# Side-chain substitutions in a minibinder against a Maribacter SCP domain-containing protein

The site on this SCP domain-containing protein from Maribacter posed a problem of mixed chemistry: a binder had to accommodate an exposed strand edge, nonpolar groups, and polar side chains bearing both charges. Substitutions were made in a 67-residue minibinder, each mutant being built on, and compared with, the best design so far (the incumbent). All structures and effects came from computation, not experiment.

Target sequence: MRTINKMFYVLVLIAVQSCSKDTYVEMEEQSNLGFSVASNIQTTQENELFDLVNEHRLSLGLNELQFEITSYQQASEHNDYMISKGQISHTNFNTRAENISAKTGATDVTENVAKDYDTAAEAFEAWLDSPNHRKNLEGDYTHSALSILPDEEGELYFTQIFIR

Starting binder: MNYKVRIFVEAQPEDDPAPEMFFRIERVEAESAGEVAEEVLERYEKIMRREVPEGSFSIRLEIEREE

The two are predicted to dock like this:
Amino acid sequence: MRTINKMFYVLVLIAVQSCSKDTYVEMEEQSNLGFSVASNIQTTQENELFDLVNEHRLSLGLNELQFEITSYQQASEHNDYMISKGQISHTNFNTRAENISAKTGATDVTENVAKDYDTAAEAFEAWLDSPNHRKNLEGDYTHSALSILPDEEGELYFTQIFIR
Amino acid sequence: MNYKVRIFVEAQPEDDPAPEMFFRIERVEAESAGEVAEEVLERYEKIMRREVPEGSFSIRLEIEREE
């Protein structure tokens, strides 16, 4: 039952060649490099939102979150799922959390989702204005990853995963 | 005896349309899996009642005995 990664890799290369091919190619190559630099793995817009979250955390005296590649893969896969359904959800969160925990040793996992925002700043402010999303932004975590993917109409879907 | 407990929490606050989800692993020493379930559920129920007083939540445990 470990063929999911191979199938997702093949499907992503075929189905998202024009849109997210760079994301999956970068994730595969960067898994061999470890978790070195978020700016080389996440897109510009993803890095912008990631930086806004860390700026917020630092302003509160909290630690910076470091990038984690397994969480990025899981966040991107969840965005693909939400795009296929046309709505946000936490469907399959337990499976995502277990996959991340098995690979990284994380003992705590949570996530924020959103859609219908045009910019990183808009999504960030929306999460801050929601008590439950804000709790995750400010939570006791060490690593994170953030995926932003457009649907066919250009509407952006957002998933950020937090782990400790 | 030692148990590994995987804890899955879903909460639906009344004032937020998006549910809250989190996952946690704990290691608990107890006489039985039933004792683990009772102790862990009691702790997380108290936490969730404090954090989601006007909403609903669910707690799912998977308990595995370790050597």

Substituted residues belong to the binder, and their contact partners to the target.

## 1. R6N, P13L and R24E

Arg6 formed a salt bridge with target Glu98, Pro13 grazed Asn132, and Arg24 paired with Asp108 near Arg164. Under these substitutions, the predicted interface became weaker. No reliable binding mode emerged, possibly because two cations facing target carboxylates had been removed.

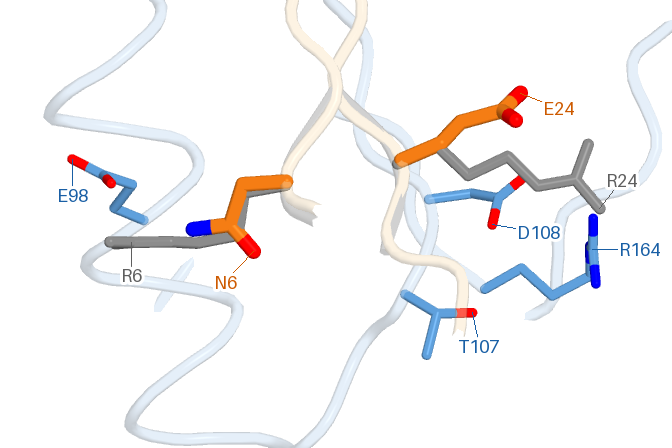
R24E and R6N with target Glu98, Asp108 and Arg164, showing old side chains in gray, new ones in orange and target residues in blue. Throughout, dashed lines are the polar contacts of just the one model drawn; a bond that most other predictions lack is treated as absent in the text.

## 2. F8H, D16P and E62K

Phe8 rested on target Asn94 and Glu98, Asp16 hydrogen-bonded to Ser130, and Glu62 lay near the like-charged Glu98. This combination greatly weakened the modelled interaction. The binder could not be placed reliably; poorer packing or a proline-constrained loop may have contributed.

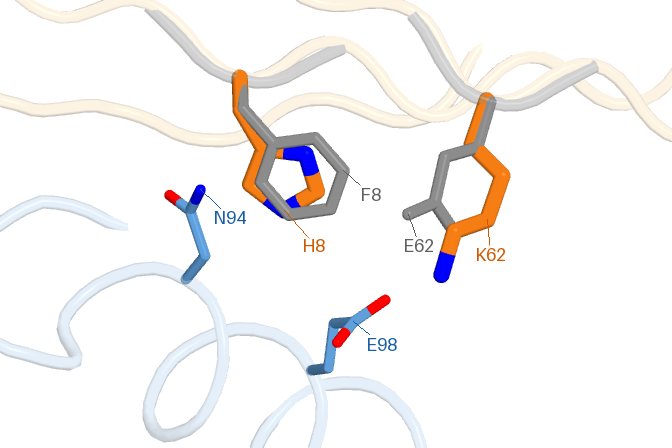
F8H and E62K with target Asn94 and Glu98.

## 3. A18N, F23M and E51Q

Ala18 touched target His133, Phe23 covered Phe93, Ala97, Ser101 and Val109, and Glu51 paired with Lys135. Once substituted, the binder was predicted to bind about as before, and the incumbent stayed. In a shifted pose, Met23 packed only against Ala97 and Val109, while Gln51 hydrogen-bonded to Lys135. A new backbone hydrogen bond from Asn18 to Asn132 may have offset the lost packing.

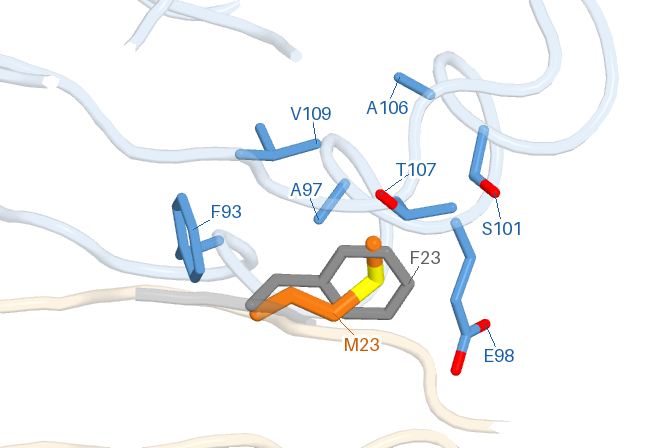
F23M with target Phe93, Ala97, Ser101 and Val109.

## 4. R6H, M21I and F23K

Arg6 paired with target Glu98, Met21 lay against His90 and Phe93, and Phe23 occupied the patch around Ala97 and Val109. With these changes, the computed interface became much weaker. No dependable pose was found; a charged lysine plausibly suited that largely nonpolar patch poorly, although it was not tested alone.

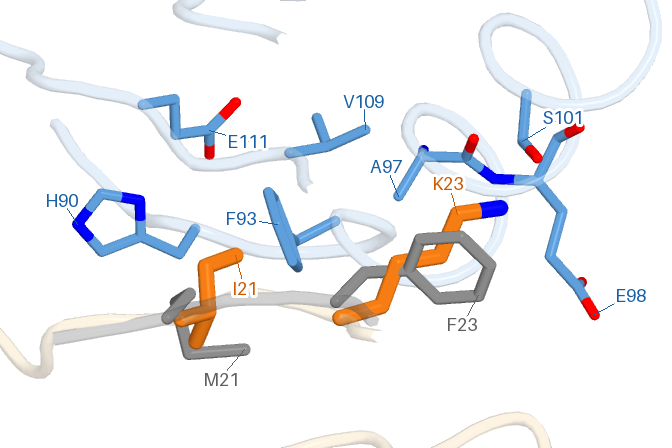
M21I and F23K with target His90, Phe93, Ala97 and Val109.

## 5. R6K, R24K and I63V

Arg6 and Arg24 bridged to target Glu98 and Asp108, respectively, while Ile63 had no persistent contact. The substitutions strengthened the predicted interaction, and this mutant became the incumbent. Both salt bridges survived a shift in pose, and Lys24 lacked its predecessor's close approach to target Arg164. Reduced repulsion may have helped, but no single substitution could be credited.

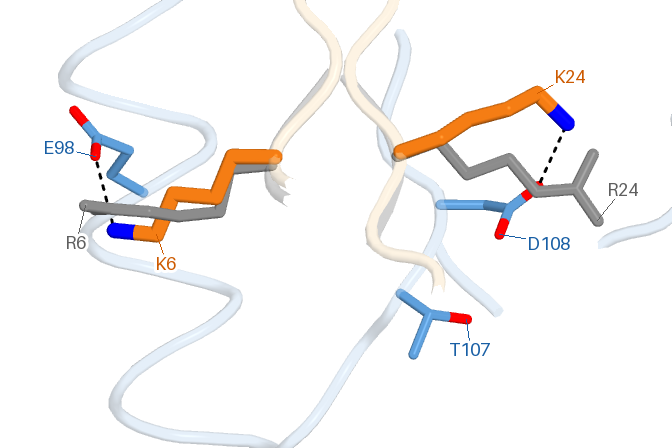
R24K and R6K with target Glu98, Thr107 and Asp108.

## 6. E20R and E35R

Glu20 formed a salt bridge with target Lys135, whereas helical Glu35 made no lasting contact. With both arginines installed, the binder was predicted to bind much more tightly, and it replaced the incumbent. Arg20 packed along Asn132, Lys135 and Asn136 and hydrogen-bonded to Asn136 and Tyr141. Its reach and multiple donors probably outweighed the lost ion pair, since Arg35 still did not engage the target.

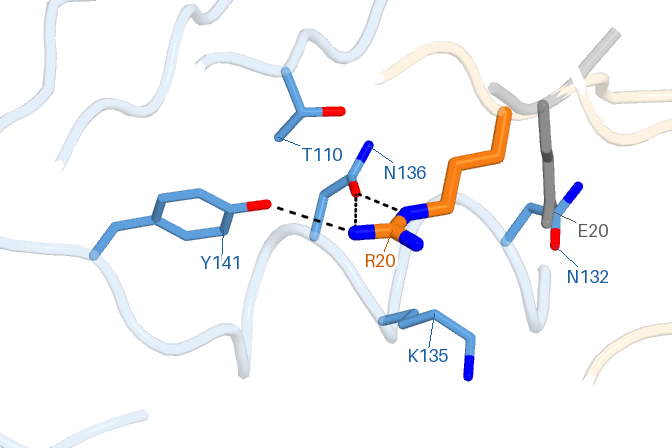
E20R with target Asn132, Lys135, Asn136 and Tyr141.

## 7. R35E, Y44I and R60E

Arg35 and Tyr44, both helical, had no regular partners, and Arg60 leaned on target Leu13. Under this set, the modelled interface became neither stronger nor weaker, so the incumbent was retained. Glu60 still touched Leu13; binder Ala33 gained packing on target Val16, while Lys24 lost packing on Asp108. Tolerance of the reversion at 35 supported Arg20 as the source of the preceding gain.

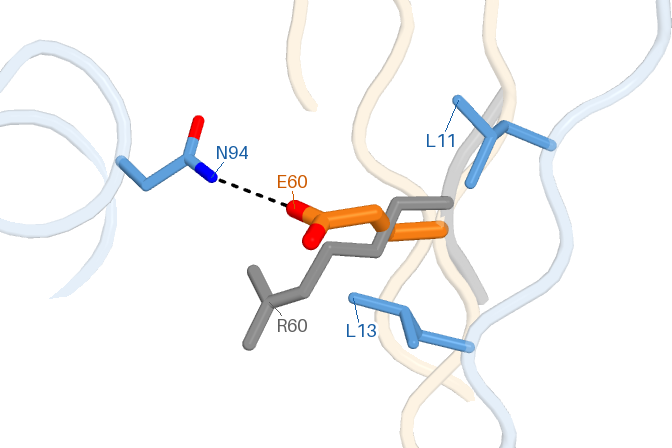
R60E with target Leu11, Leu13 and Asn94.

## 8. M21R, F23V and I25H

Met21, Phe23 and Ile25 made backbone hydrogen bonds to target Thr110, Val109 and Thr107, respectively, and the first two packed against Phe93. Replacing them sharply weakened the predicted interaction. No credible complex was obtained, perhaps because smaller or more polar side chains removed the packing that supported this strand pairing.

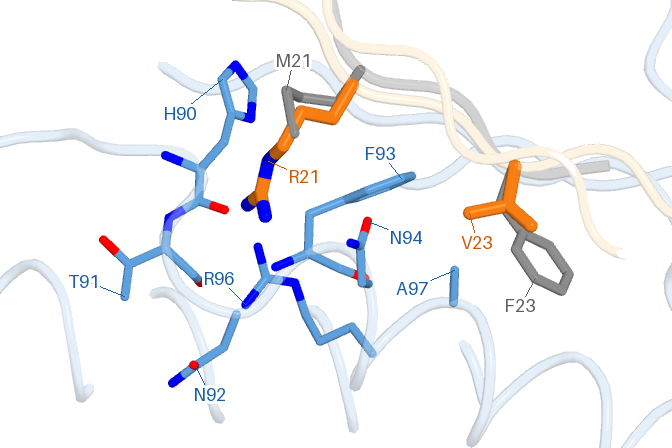
F23V and M21R with target His90, Phe93 and Ala97.

## 9. P17G and Y44I

Neither loop residue Pro17 nor helical Tyr44 touched the target consistently. Once they were replaced, the binder was expected to bind far more loosely. Its placement was uncertain, and direct contacts offered no explanation. Because mutant 7 had tolerated Y44I, added loop flexibility from glycine was the likelier cause.

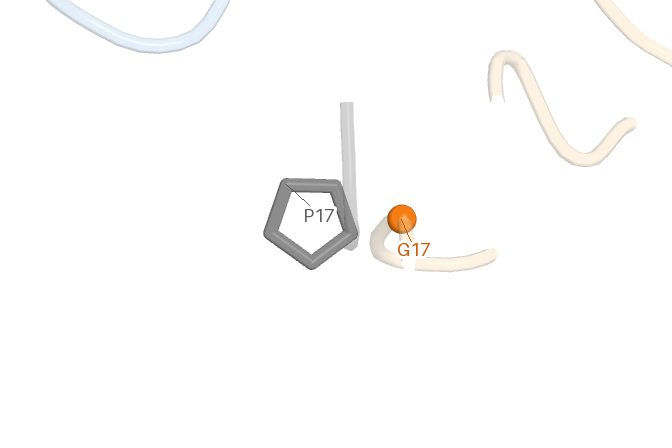
P17G, with no target residue near enough to be drawn.

## 10. A11E, R60E and E67D

Ala11 grazed target Asn132, Arg60 rested on Leu13, and terminal Glu67 had no stable partner. Under these substitutions, the predicted interface became stronger, giving a new incumbent. The pose shifted: Glu11 formed a salt bridge with Lys135, Glu60 and Asp67 only brushed Asn94 and Gln17, and binder Phe23 lost a contact with Glu98. The new ion pair was a plausible, though unisolated, contributor.

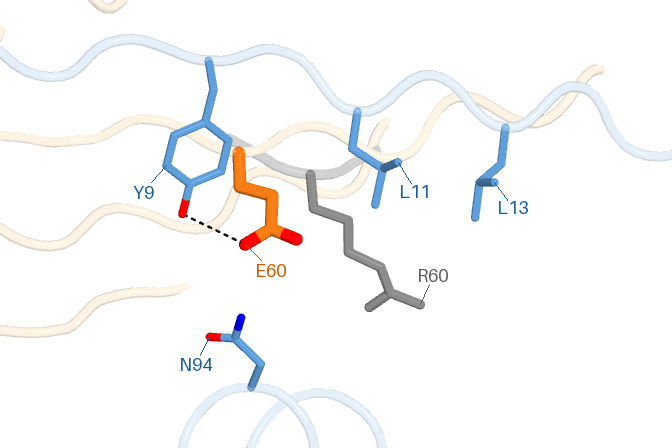
R60E with target Tyr9, Leu11, Leu13 and Asn94.

## 11. A18N, R20D and F57W

The Ala18 backbone hydrogen-bonded to target Asn132, Arg20 reached Asn136 and Tyr141 past the like-charged Lys135, and Phe57 skimmed Met7. These changes greatly weakened the computed interaction, and the incumbent stood. In a shifted pose, Asn18 added packing on His133 and Trp57 made no lasting contact. Asp20 paired with Lys135 and still bonded to Asn136, but lost Tyr141 and most packing, suggesting that charge complementarity could not replace reach.

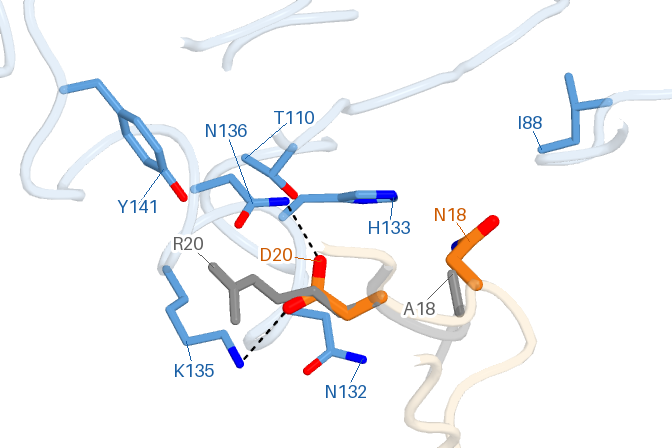
R20D and A18N with target Asn132, His133, Lys135, Asn136 and Tyr141.

## 12. E11W, F23L and R65Q

Glu11 paired with target Lys135, Phe23 filled the Phe93 patch, and Arg65 had no regular partner. The resulting binder was predicted to bind much more loosely. The pose moved, Trp11 merely packed on Lys135, and Leu23 lost Phe93 and Ser101. Met23 had shed the same contacts in mutant 3 without a net penalty, so the missing salt bridge may have shared responsibility.

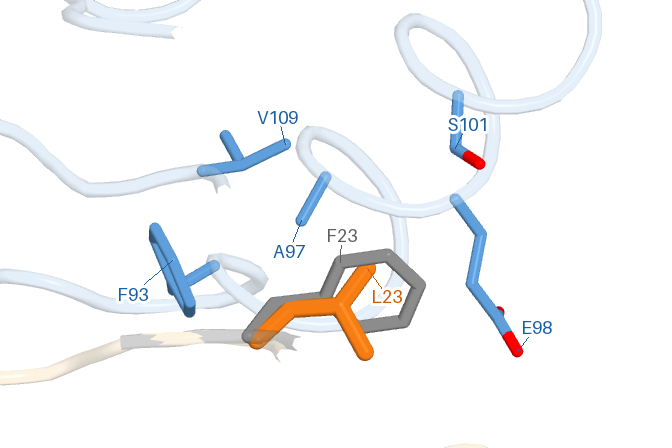
F23L with target Phe93, Ala97, Ser101 and Val109.

## 13. K6N, V52E and G55D

Lys6 packed and formed a salt bridge with target Glu98, while Val52 and Gly55 made no persistent contacts. With these substitutions, the modelled interface became much weaker. Asn6 scarcely reached Glu98, and a new bridge from Glu52 to Lys135 did not compensate. Losing the cation probably mattered, although Asp55, which had no target partner, could have strained the backbone.

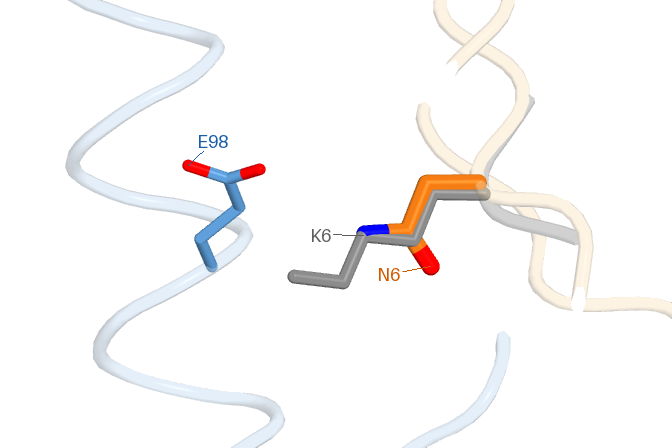
K6N with target Glu98.

## 14. R20I and E60D

Arg20 hydrogen-bonded to target Asn136 and Tyr141, and Glu60 brushed Asn94. This pair of substitutions markedly weakened the predicted interaction. Ile20 packed on Asn132 and His133, Asp60 lost contact, and the shifted pose broke the bond from binder Ala18 to Asn132. Despite extra packing by binder Pro19 and Phe23, a hydrocarbon side chain apparently could not replace arginine's hydrogen bonds.

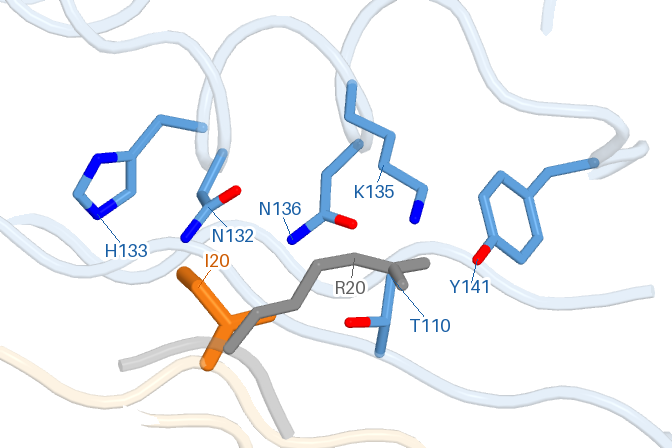
R20I with target Asn132, His133, Asn136 and Tyr141.

## 15. R20T, E45Y and E62N

Arg20 spanned target Asn132 to Tyr141, Glu45 had no stable partner, and Glu62 sat near Glu98. Once altered, the binder was expected to bind far more loosely. The pose shifted and Asn62 removed the like-charge pairing, but Thr20 touched only Asn132. Threonine was presumably too short to serve the more distant polar groups.

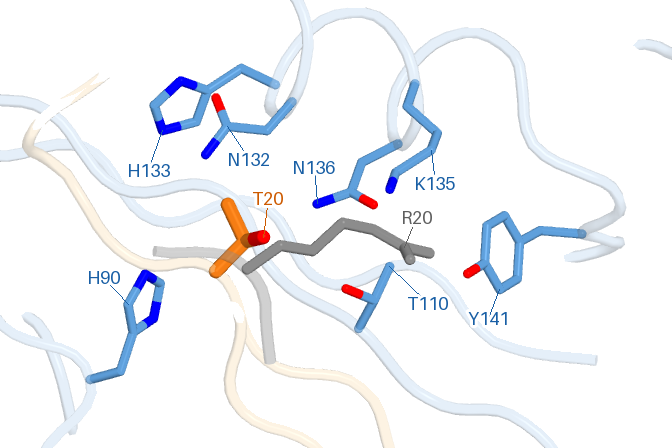
R20T with target Asn132, Lys135, Asn136 and Tyr141.

## 16. R20E, K24R and E45R

Arg20 engaged the polar cluster around target Asn136, Lys24 paired with Asp108, and Glu45 made no consistent contact. Under these changes, the computed interface became much weaker. Arg24 kept the salt bridge, but in the shifted pose Glu20 touched only Asn132, and binder Ala18 lost its hydrogen bond. Glutamate did not recover its original pairing with Lys135, and the loss of arginine's contacts probably dominated.

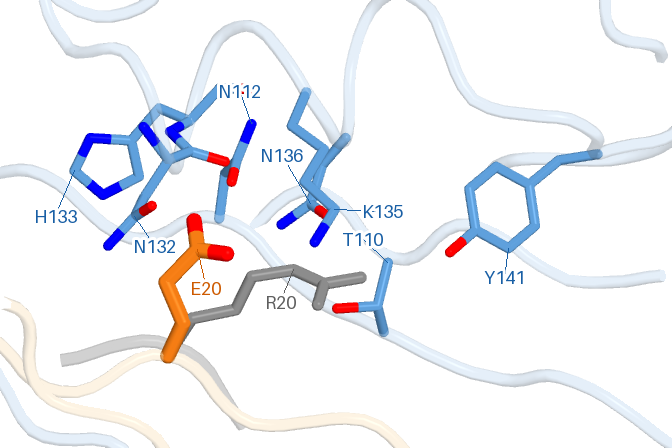
R20E with target Asn132, Lys135, Asn136 and Tyr141.

## 17. M21W, R49E and G55Y

Met21 packed on target His90 and Phe93 and bonded through its backbone to Thr110; Arg49 and Gly55 had no regular partners. The substitutions weakened the predicted interaction. Trp21 kept the same contacts, Tyr55 grazed Asn132, and binder Pro13 lost its packing there. These modest changes did not clearly explain the decline.

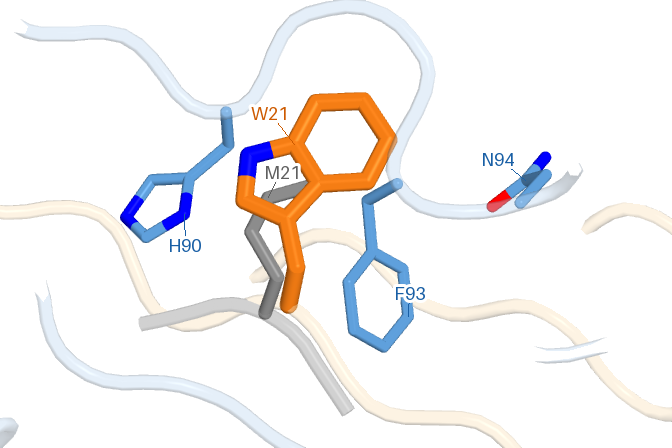
M21W with target His90, Phe93 and Asn94.

## The final design and the target's preferences

Mutant 10 was the best overall, carrying R6K, A11E, E20R, R24K, E35R, R60E, I63V and E67D. Its interface was modelled with confidence, and it was predicted to bind far better than the starting design.

Final binder: MNYKVKIFVEEQPEDDPAPRMFFKIERVEAESAGRVAEEVLERYEKIMRREVPEGSFSIELEVERED

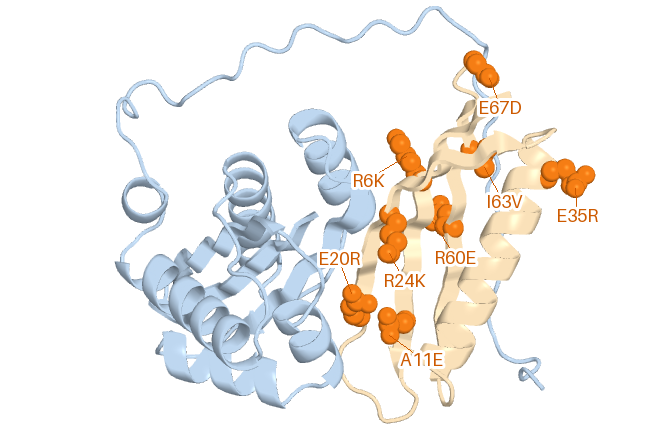
The final complex, with the target in pale blue, the binder in pale orange and side chains differing from the start as orange spheres.

The predictions favored a binder strand paired with target Thr107, Val109 and Thr110 through nonpolar Ile25, Phe23 and Met21. Phenylalanine at 23 covered the Phe93 patch most fully, although methionine was tolerated in one combination, and binder Phe8 added packing on target Asn94 and Glu98. The clearest preference was for arginine at binder position 20, long enough to hydrogen-bond to target Asn136 and Tyr141. Around this core, the favored designs placed lysines at 6 and 24 against target Glu98 and Asp108, and glutamate at 11 against target Lys135.

The predictions disfavored shorter, acidic or aliphatic residues at binder position 20, loss of the cation at 6, charge at 21 or 23, and probably glycine in place of Pro17. Because substitutions were always made in groups, these preferences remained inferences.